The target was a MocB-like protein from Eubacteriales, possibly a single domain of it.

Target sequence: MQRNIIRQFRLNKEENETLKRKAKLCCVTDSALIRMLILGFIPKPKPDKEFYDALRYLSSISNSLHQISAKANALNFVDVPKLEKELKNIEKLKDDLYSKYINPDRDDDKWR

Starting minibinder: SSSSDSDKDKTALLILKAYLEILLKAIRKFLARFRNASDGDDFDEIARELYYIPIFLEILLDAFARFIDESS

All structures and binding effects described here were computed, not measured.

The first round tested L14Y+L50M in the binder. L14, in helix 1, had packed against target I102, and L50, in helix 2, against target I68 and S69. Applied to this binder, the pair was predicted to be detrimental to binding. No reliable pose emerged, so neither mutation could be singled out, and the starting design was retained.

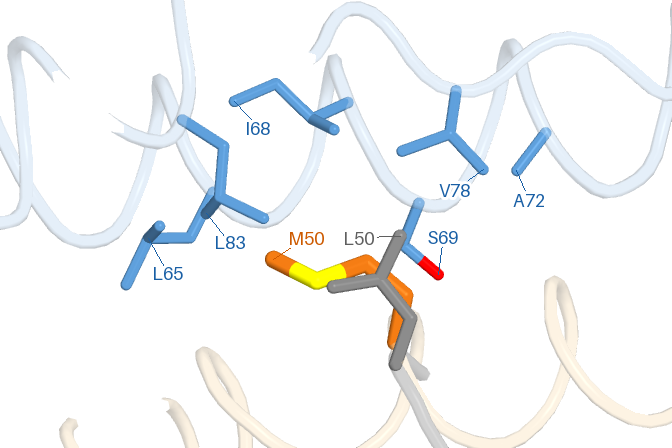
L50M overlaid on the earlier pose near target I68, S69 and V78, with the old side chain gray, the new one orange and target residues blue. Here and below, any dashes link polar atoms that lie close in one sampled model; only those that persist from model to model count as bonds in the text.

Next came L57F+I68Y, both in helix 2. Binder L57 had touched target L58 and S62, and binder I68 target F51 and Y52. In this model, the mutations appeared to leave the binder no better or worse at binding, and they were set aside. F57 kept the same partners, while Y68 traded target Y52 for P47, suggesting room for rings but little net benefit.

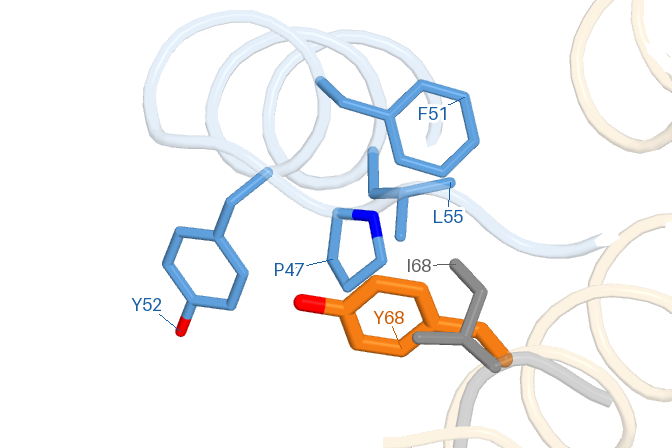
I68Y near target P47, F51 and Y52, with the old binder overlaid on the new pose.

A65Y changed a helix 2 alanine that had no consistent contact with the target. When it was introduced, the computed verdict for binding was improvement. The pose shifted and Y65 packed against target L55, probably because the ring reached hydrophobic surface that a methyl group could not. This became the best design so far.

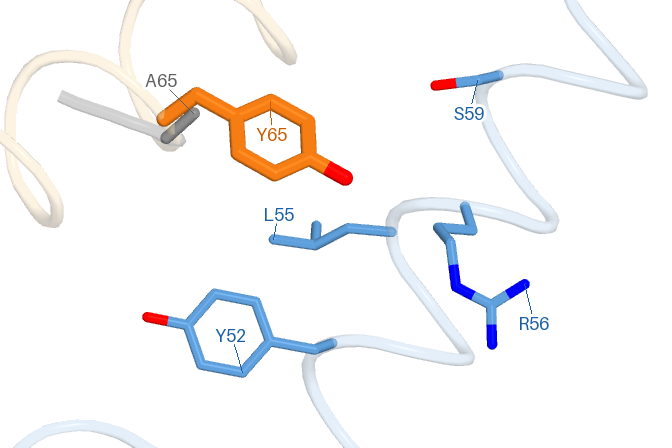
A65Y near target Y52, L55 and R56, with the old binder overlaid on the new pose.

D9F followed, early in helix 1, where the aspartate only grazed target P45. Our calculations indicated that it favored complex formation, and it was carried forward. F9 lay against target K46, P47, F51 and Y101. This largely nonpolar patch likely suited an aromatic ring better than a carboxylate, which is costly to strip of water. Elsewhere, binder E21 gained a salt bridge to target K94, and binder L16 lost touch with target L97.

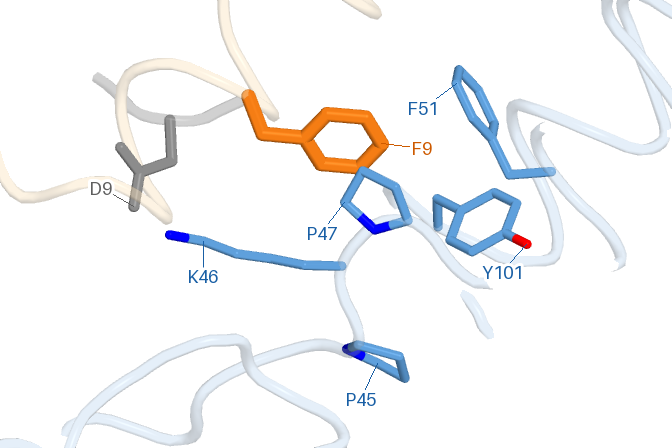
D9F near target K46, P47, F51 and Y101, with the old binder overlaid on the new pose.

K17E+L50F altered both helices. Binder K17 had rested on target K94 and Y98, and L50 on target I68, S69 and V78. In this binder, the pair reduced predicted binding and was dropped. E17 retained only Y98, and F50 exchanged V78 for L83. Position 50 had now been changed in both losing variants, hinting that leucine fitted best, although neither tested it alone.

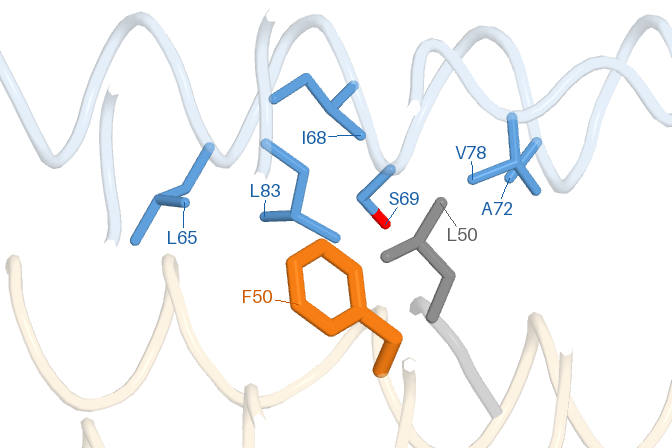
L50F near target I68, S69, V78 and L83.

L24I changed a helix 1 leucine nestled among target L87, I90, E91 and K94. It was predicted to be neutral for binding and was not kept. Isoleucine reached the same residues, so similar size and hydrophobicity apparently mattered more than branching.

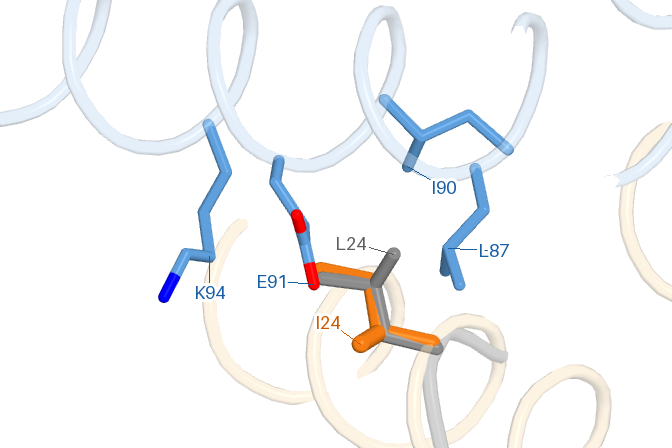
L24I among target L87, I90, E91 and K94.

The next round tried D5Q+I68A. Binder D5, at the start of helix 1, had brushed target K46, while binder I68 lay on target F51 and Y52. In the model, binding appeared no better or worse, and neither mutation was adopted. Q5 packed against K46, and A68 kept both partners while its backbone hydrogen-bonded to Y52. Position 68 seemed tolerant of small and large side chains alike.

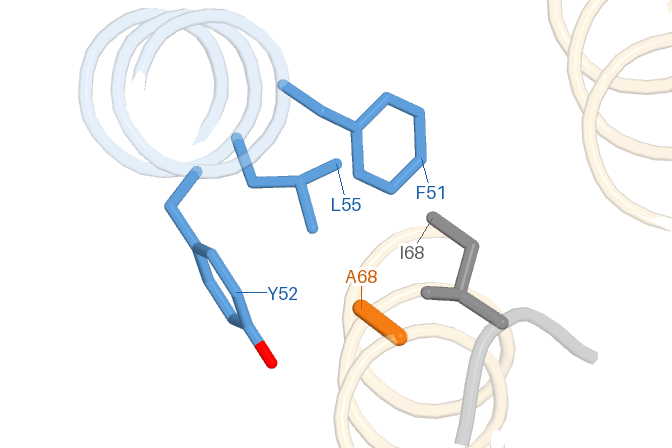
I68A beside target F51, Y52 and L55.

F43I+P54S targeted helix 2, where F43 had contacted target N76 and V78, and P54 target L65 and H66. With these introduced, the computed verdict was severe impairment, and the pair was discarded. S54 kept proline's partners, but I43 and binder L50 both lost target V78. Losing the ring may have loosened this hydrophobic cluster, though the more polar serine could also have contributed.

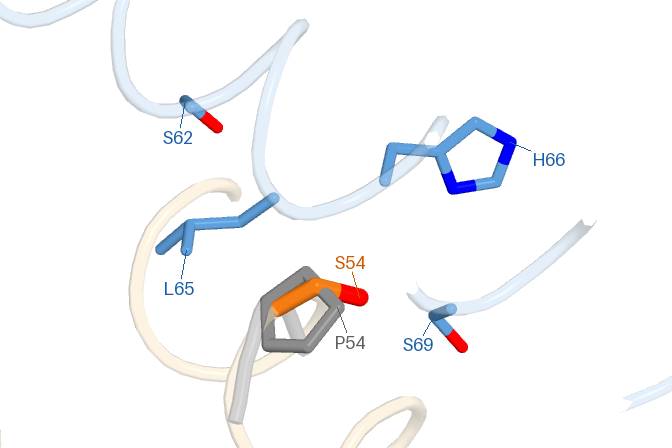
P54S near target S62, L65, H66 and S69.

L31Y replaced a helix 1 leucine that sat against target V80, L83 and E84. Our calculations indicated that it strongly disfavored complex formation, so the leucine stayed. The variant could not be placed with confidence. A bulky ring with a polar tip may have fitted poorly on this aliphatic surface.

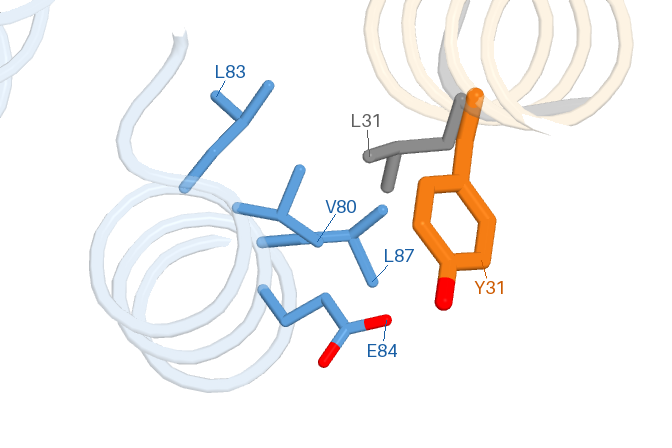
L31Y overlaid on the earlier pose near target V80, L83 and E84.

S6Q+K17L changed helix 1. S6 had only skimmed target C26, M36 and K46, while K17 lay against target K94 and Y98. In this binder, the pair boosted predicted binding and became the best design so far. Q6 found no lasting partner, whereas L17 kept lysine's contacts and added target L97. Leucine plausibly improved hydrophobic packing and removed a positive charge beside K94, but the two mutations were not tested separately.

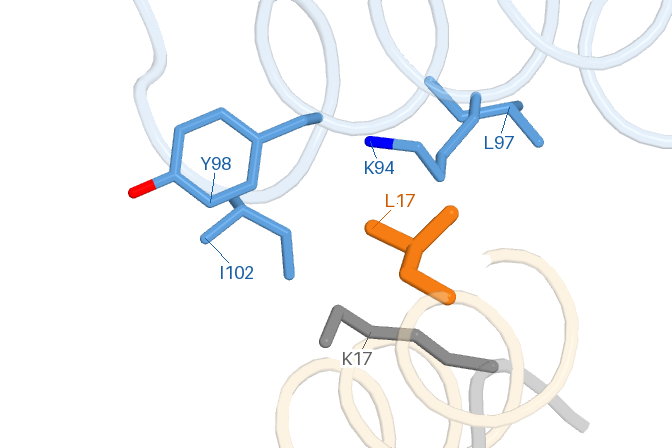
K17L near target K94, L97 and Y98.

L31Y+F43I was then applied to this new background. Binder L31 had touched target V80, L83 and E84, and F43 target A72, N76, F77 and V78. The combination was predicted to be highly detrimental to binding and was rejected. No dependable pose was found. Both mutations had appeared in earlier losses, and together they may have disturbed both helices' hold on the region around target V78 and V80.

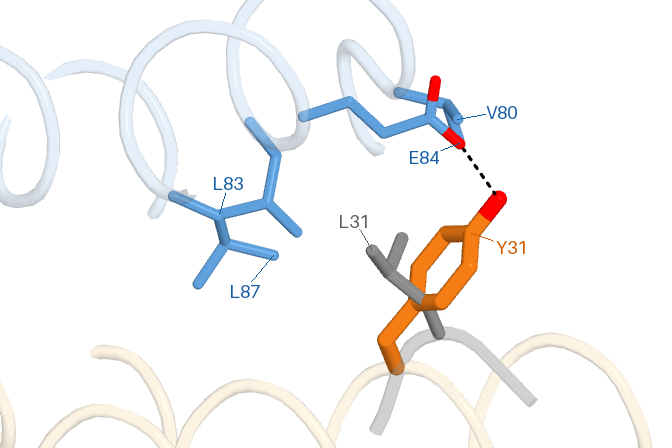
L31Y near target V80, L83, E84 and L87.

L31Y was also tried alone on the best design so far, again replacing the leucine on target V80, L83 and E84. In this model, it appeared to leave the binder worse at binding, and it was dropped. Y31 hydrogen-bonded to E84 but lost L83. Binder R35 also lost its salt bridge to E84, and binder R28 its packing on target L87. The new hydrogen bond apparently did not repay the disruption.

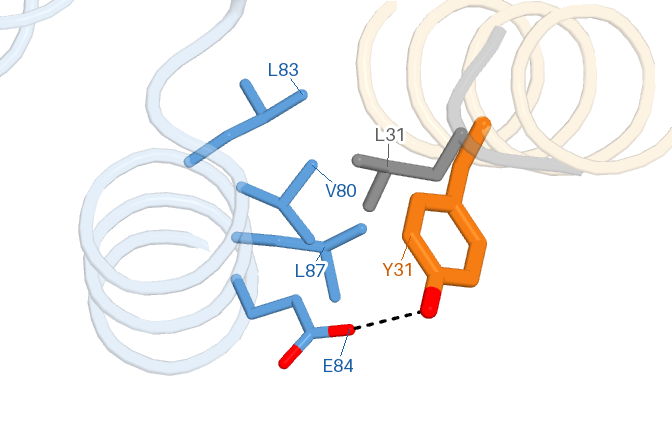
L31Y beside target V80, L83 and E84.

E21Q removed the charge from a helix 1 glutamate that packed against target K94 and formed a salt bridge with it. The computed verdict for binding was no change, and E21 was retained. Q21 kept the packing without the bridge, which suggested that the ion pair added little, as is common when water competes for the charges.

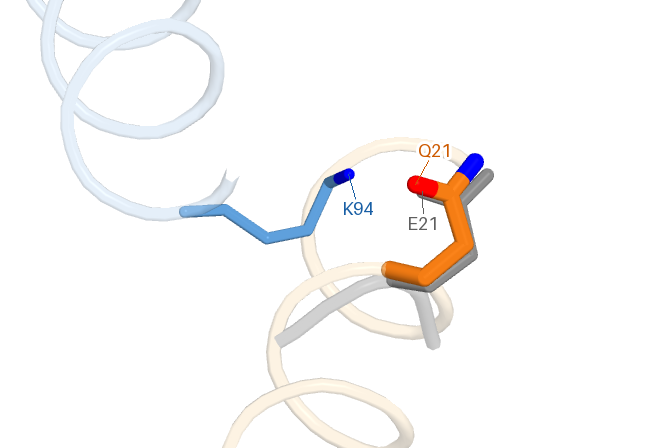
E21Q beside target K94.

G40S changed a glycine in the loop between the binder's helices, with no regular target contact. Our calculations indicated that it was neutral toward complex formation, and it was not kept. Binder A47 picked up target A72, but S40 itself made no steady contact, probably explaining the indifference.

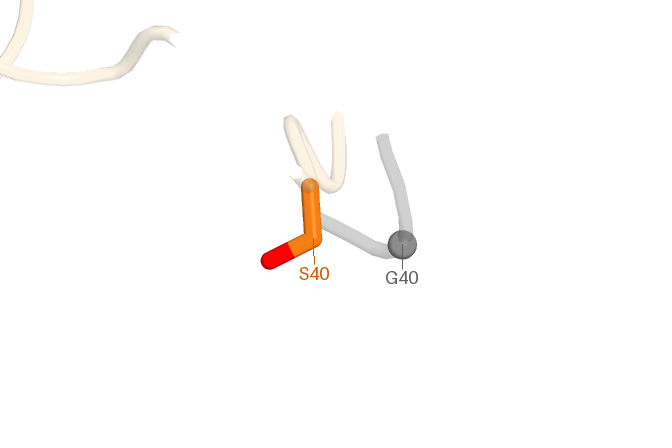
G40S, with no target residue close enough to draw.

Y51F+L57I came next, in helix 2. Y51 had lightly touched target S69 and N73, and L57 had packed against target S62. In this binder, the pair reduced predicted binding and was discarded. The F51 backbone hydrogen-bonded to S69, and I57 added target L58. Contacts shifted elsewhere too, with binder L13, L17 and F64 losing target F51, L97 and L55, respectively, while others formed. The beta-branched isoleucine may have unsettled the helices, but the contacts gave no clear explanation.

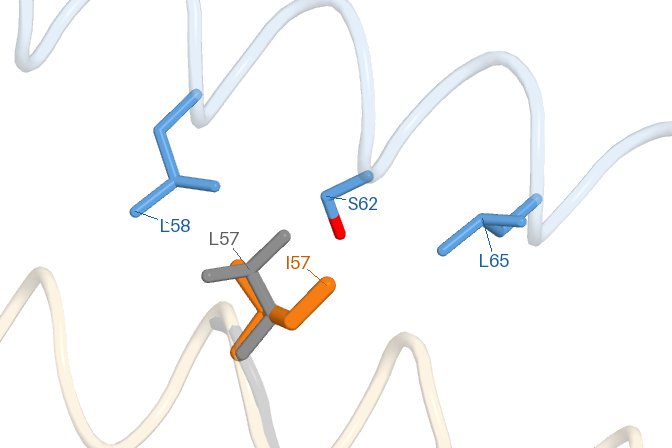
L57I near target L58, S62 and L65, with the old binder overlaid on the new pose.

Y51F+E58Q again changed the tyrosine skirting target S69 and N73, along with a helix 2 glutamate hydrogen-bonded to target H66. The pair was predicted to be neutral for binding and was set aside. Binder F51 stayed peripheral, and Q58 bonded to target S62 instead, so one polar contact seemed to replace another. This also made L57I the likelier cause of the preceding loss.

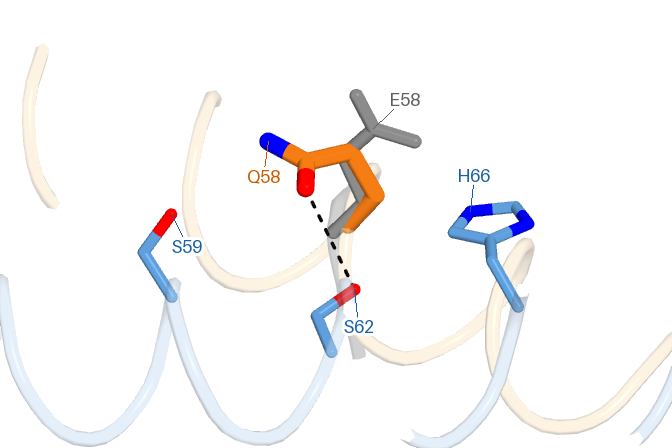
E58Q near target S59, S62 and H66.

D5N+K10E altered the start of helix 1, where D5 had no stable partner and K10 leaned on target I102. In the model, binding appeared no better or worse, and neither was adopted. N5 remained unengaged, while E10 left I102 for a salt bridge with target K44, perhaps an even exchange.

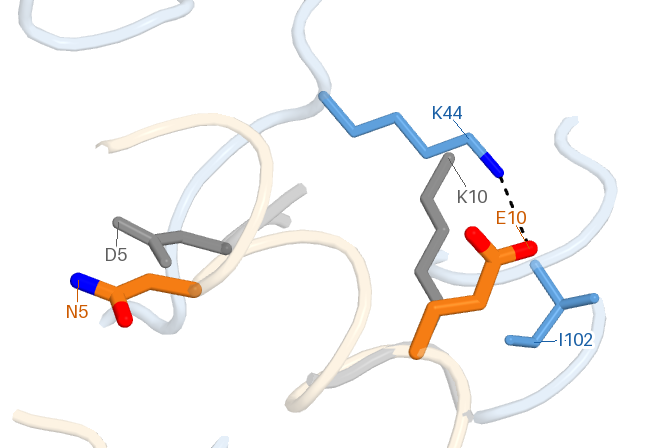
K10E and D5N near target K44 and I102, with the old binder overlaid on the new pose.

L24Y+L31Y replaced two helix 1 leucines. L24 had contacted target L87, I90, E91 and K94, and L31 target V80, L83 and E84. With both introduced, the computed verdict was severe impairment, and the variant was rejected. No trustworthy pose emerged. The rings may have crowded the target helix, but since L31Y was unfavorable alone, the share due to L24Y remained unknown.

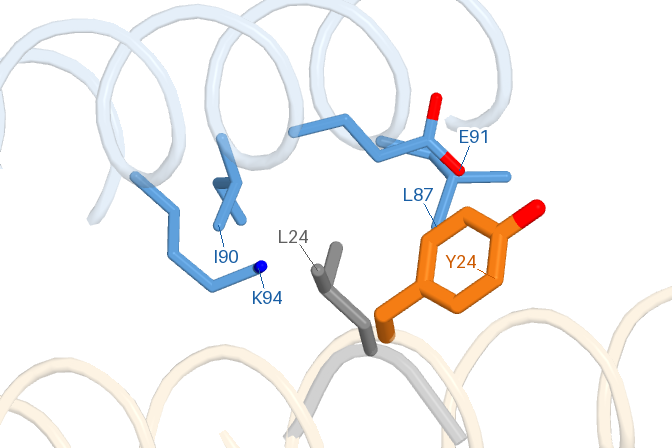
L24Y overlaid on the earlier pose near target L87, I90, E91 and K94.

The best design overall carried S6Q+D9F+K17L+A65Y. It had a confidently modelled interface and was predicted to bind far better than the starting design.

Final minibinder: SSSSDQDKFKTALLILLAYLEILLKAIRKFLARFRNASDGDDFDEIARELYYIPIFLEILLDAFYRFIDESS

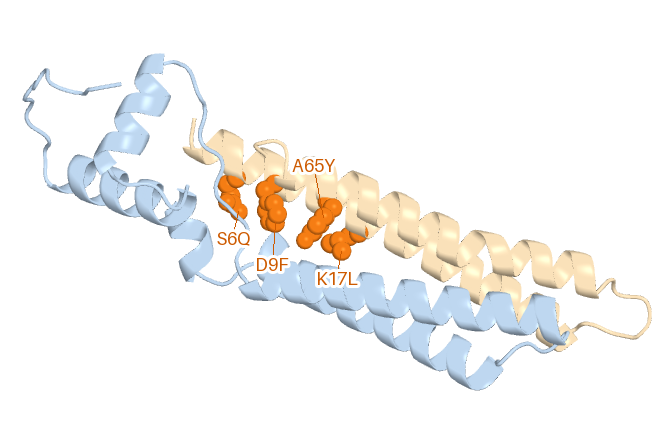
The final complex, with the target pale blue, the binder pale orange and side chains differing from the start shown as orange spheres.

For this target, the predictions favored broad hydrophobic coverage by both binder helices. Aromatic residues paid off at underused positions: binder F9 against target P47, F51 and Y101, and binder Y65 against target Y52 and L55. Binder L17 appeared to suit target L97 and Y98, with L13 and F64 also covering target F51. Farther along, the predictions favored leucine or isoleucine at binder position 24, facing target L87 and I90, and leucine at 31, facing target V80 and L83.

They also supported keeping binder F43 and L50 around target V78, P54 against target L65 and H66, and L57 against target S62, although that evidence came from paired mutations. Polar contacts at binder positions 10, 21 and 58 seemed negotiable, as did size at 68. The clearest thing to avoid was tyrosine at binder position 31, where an added hydrogen bond came at the expense of existing packing.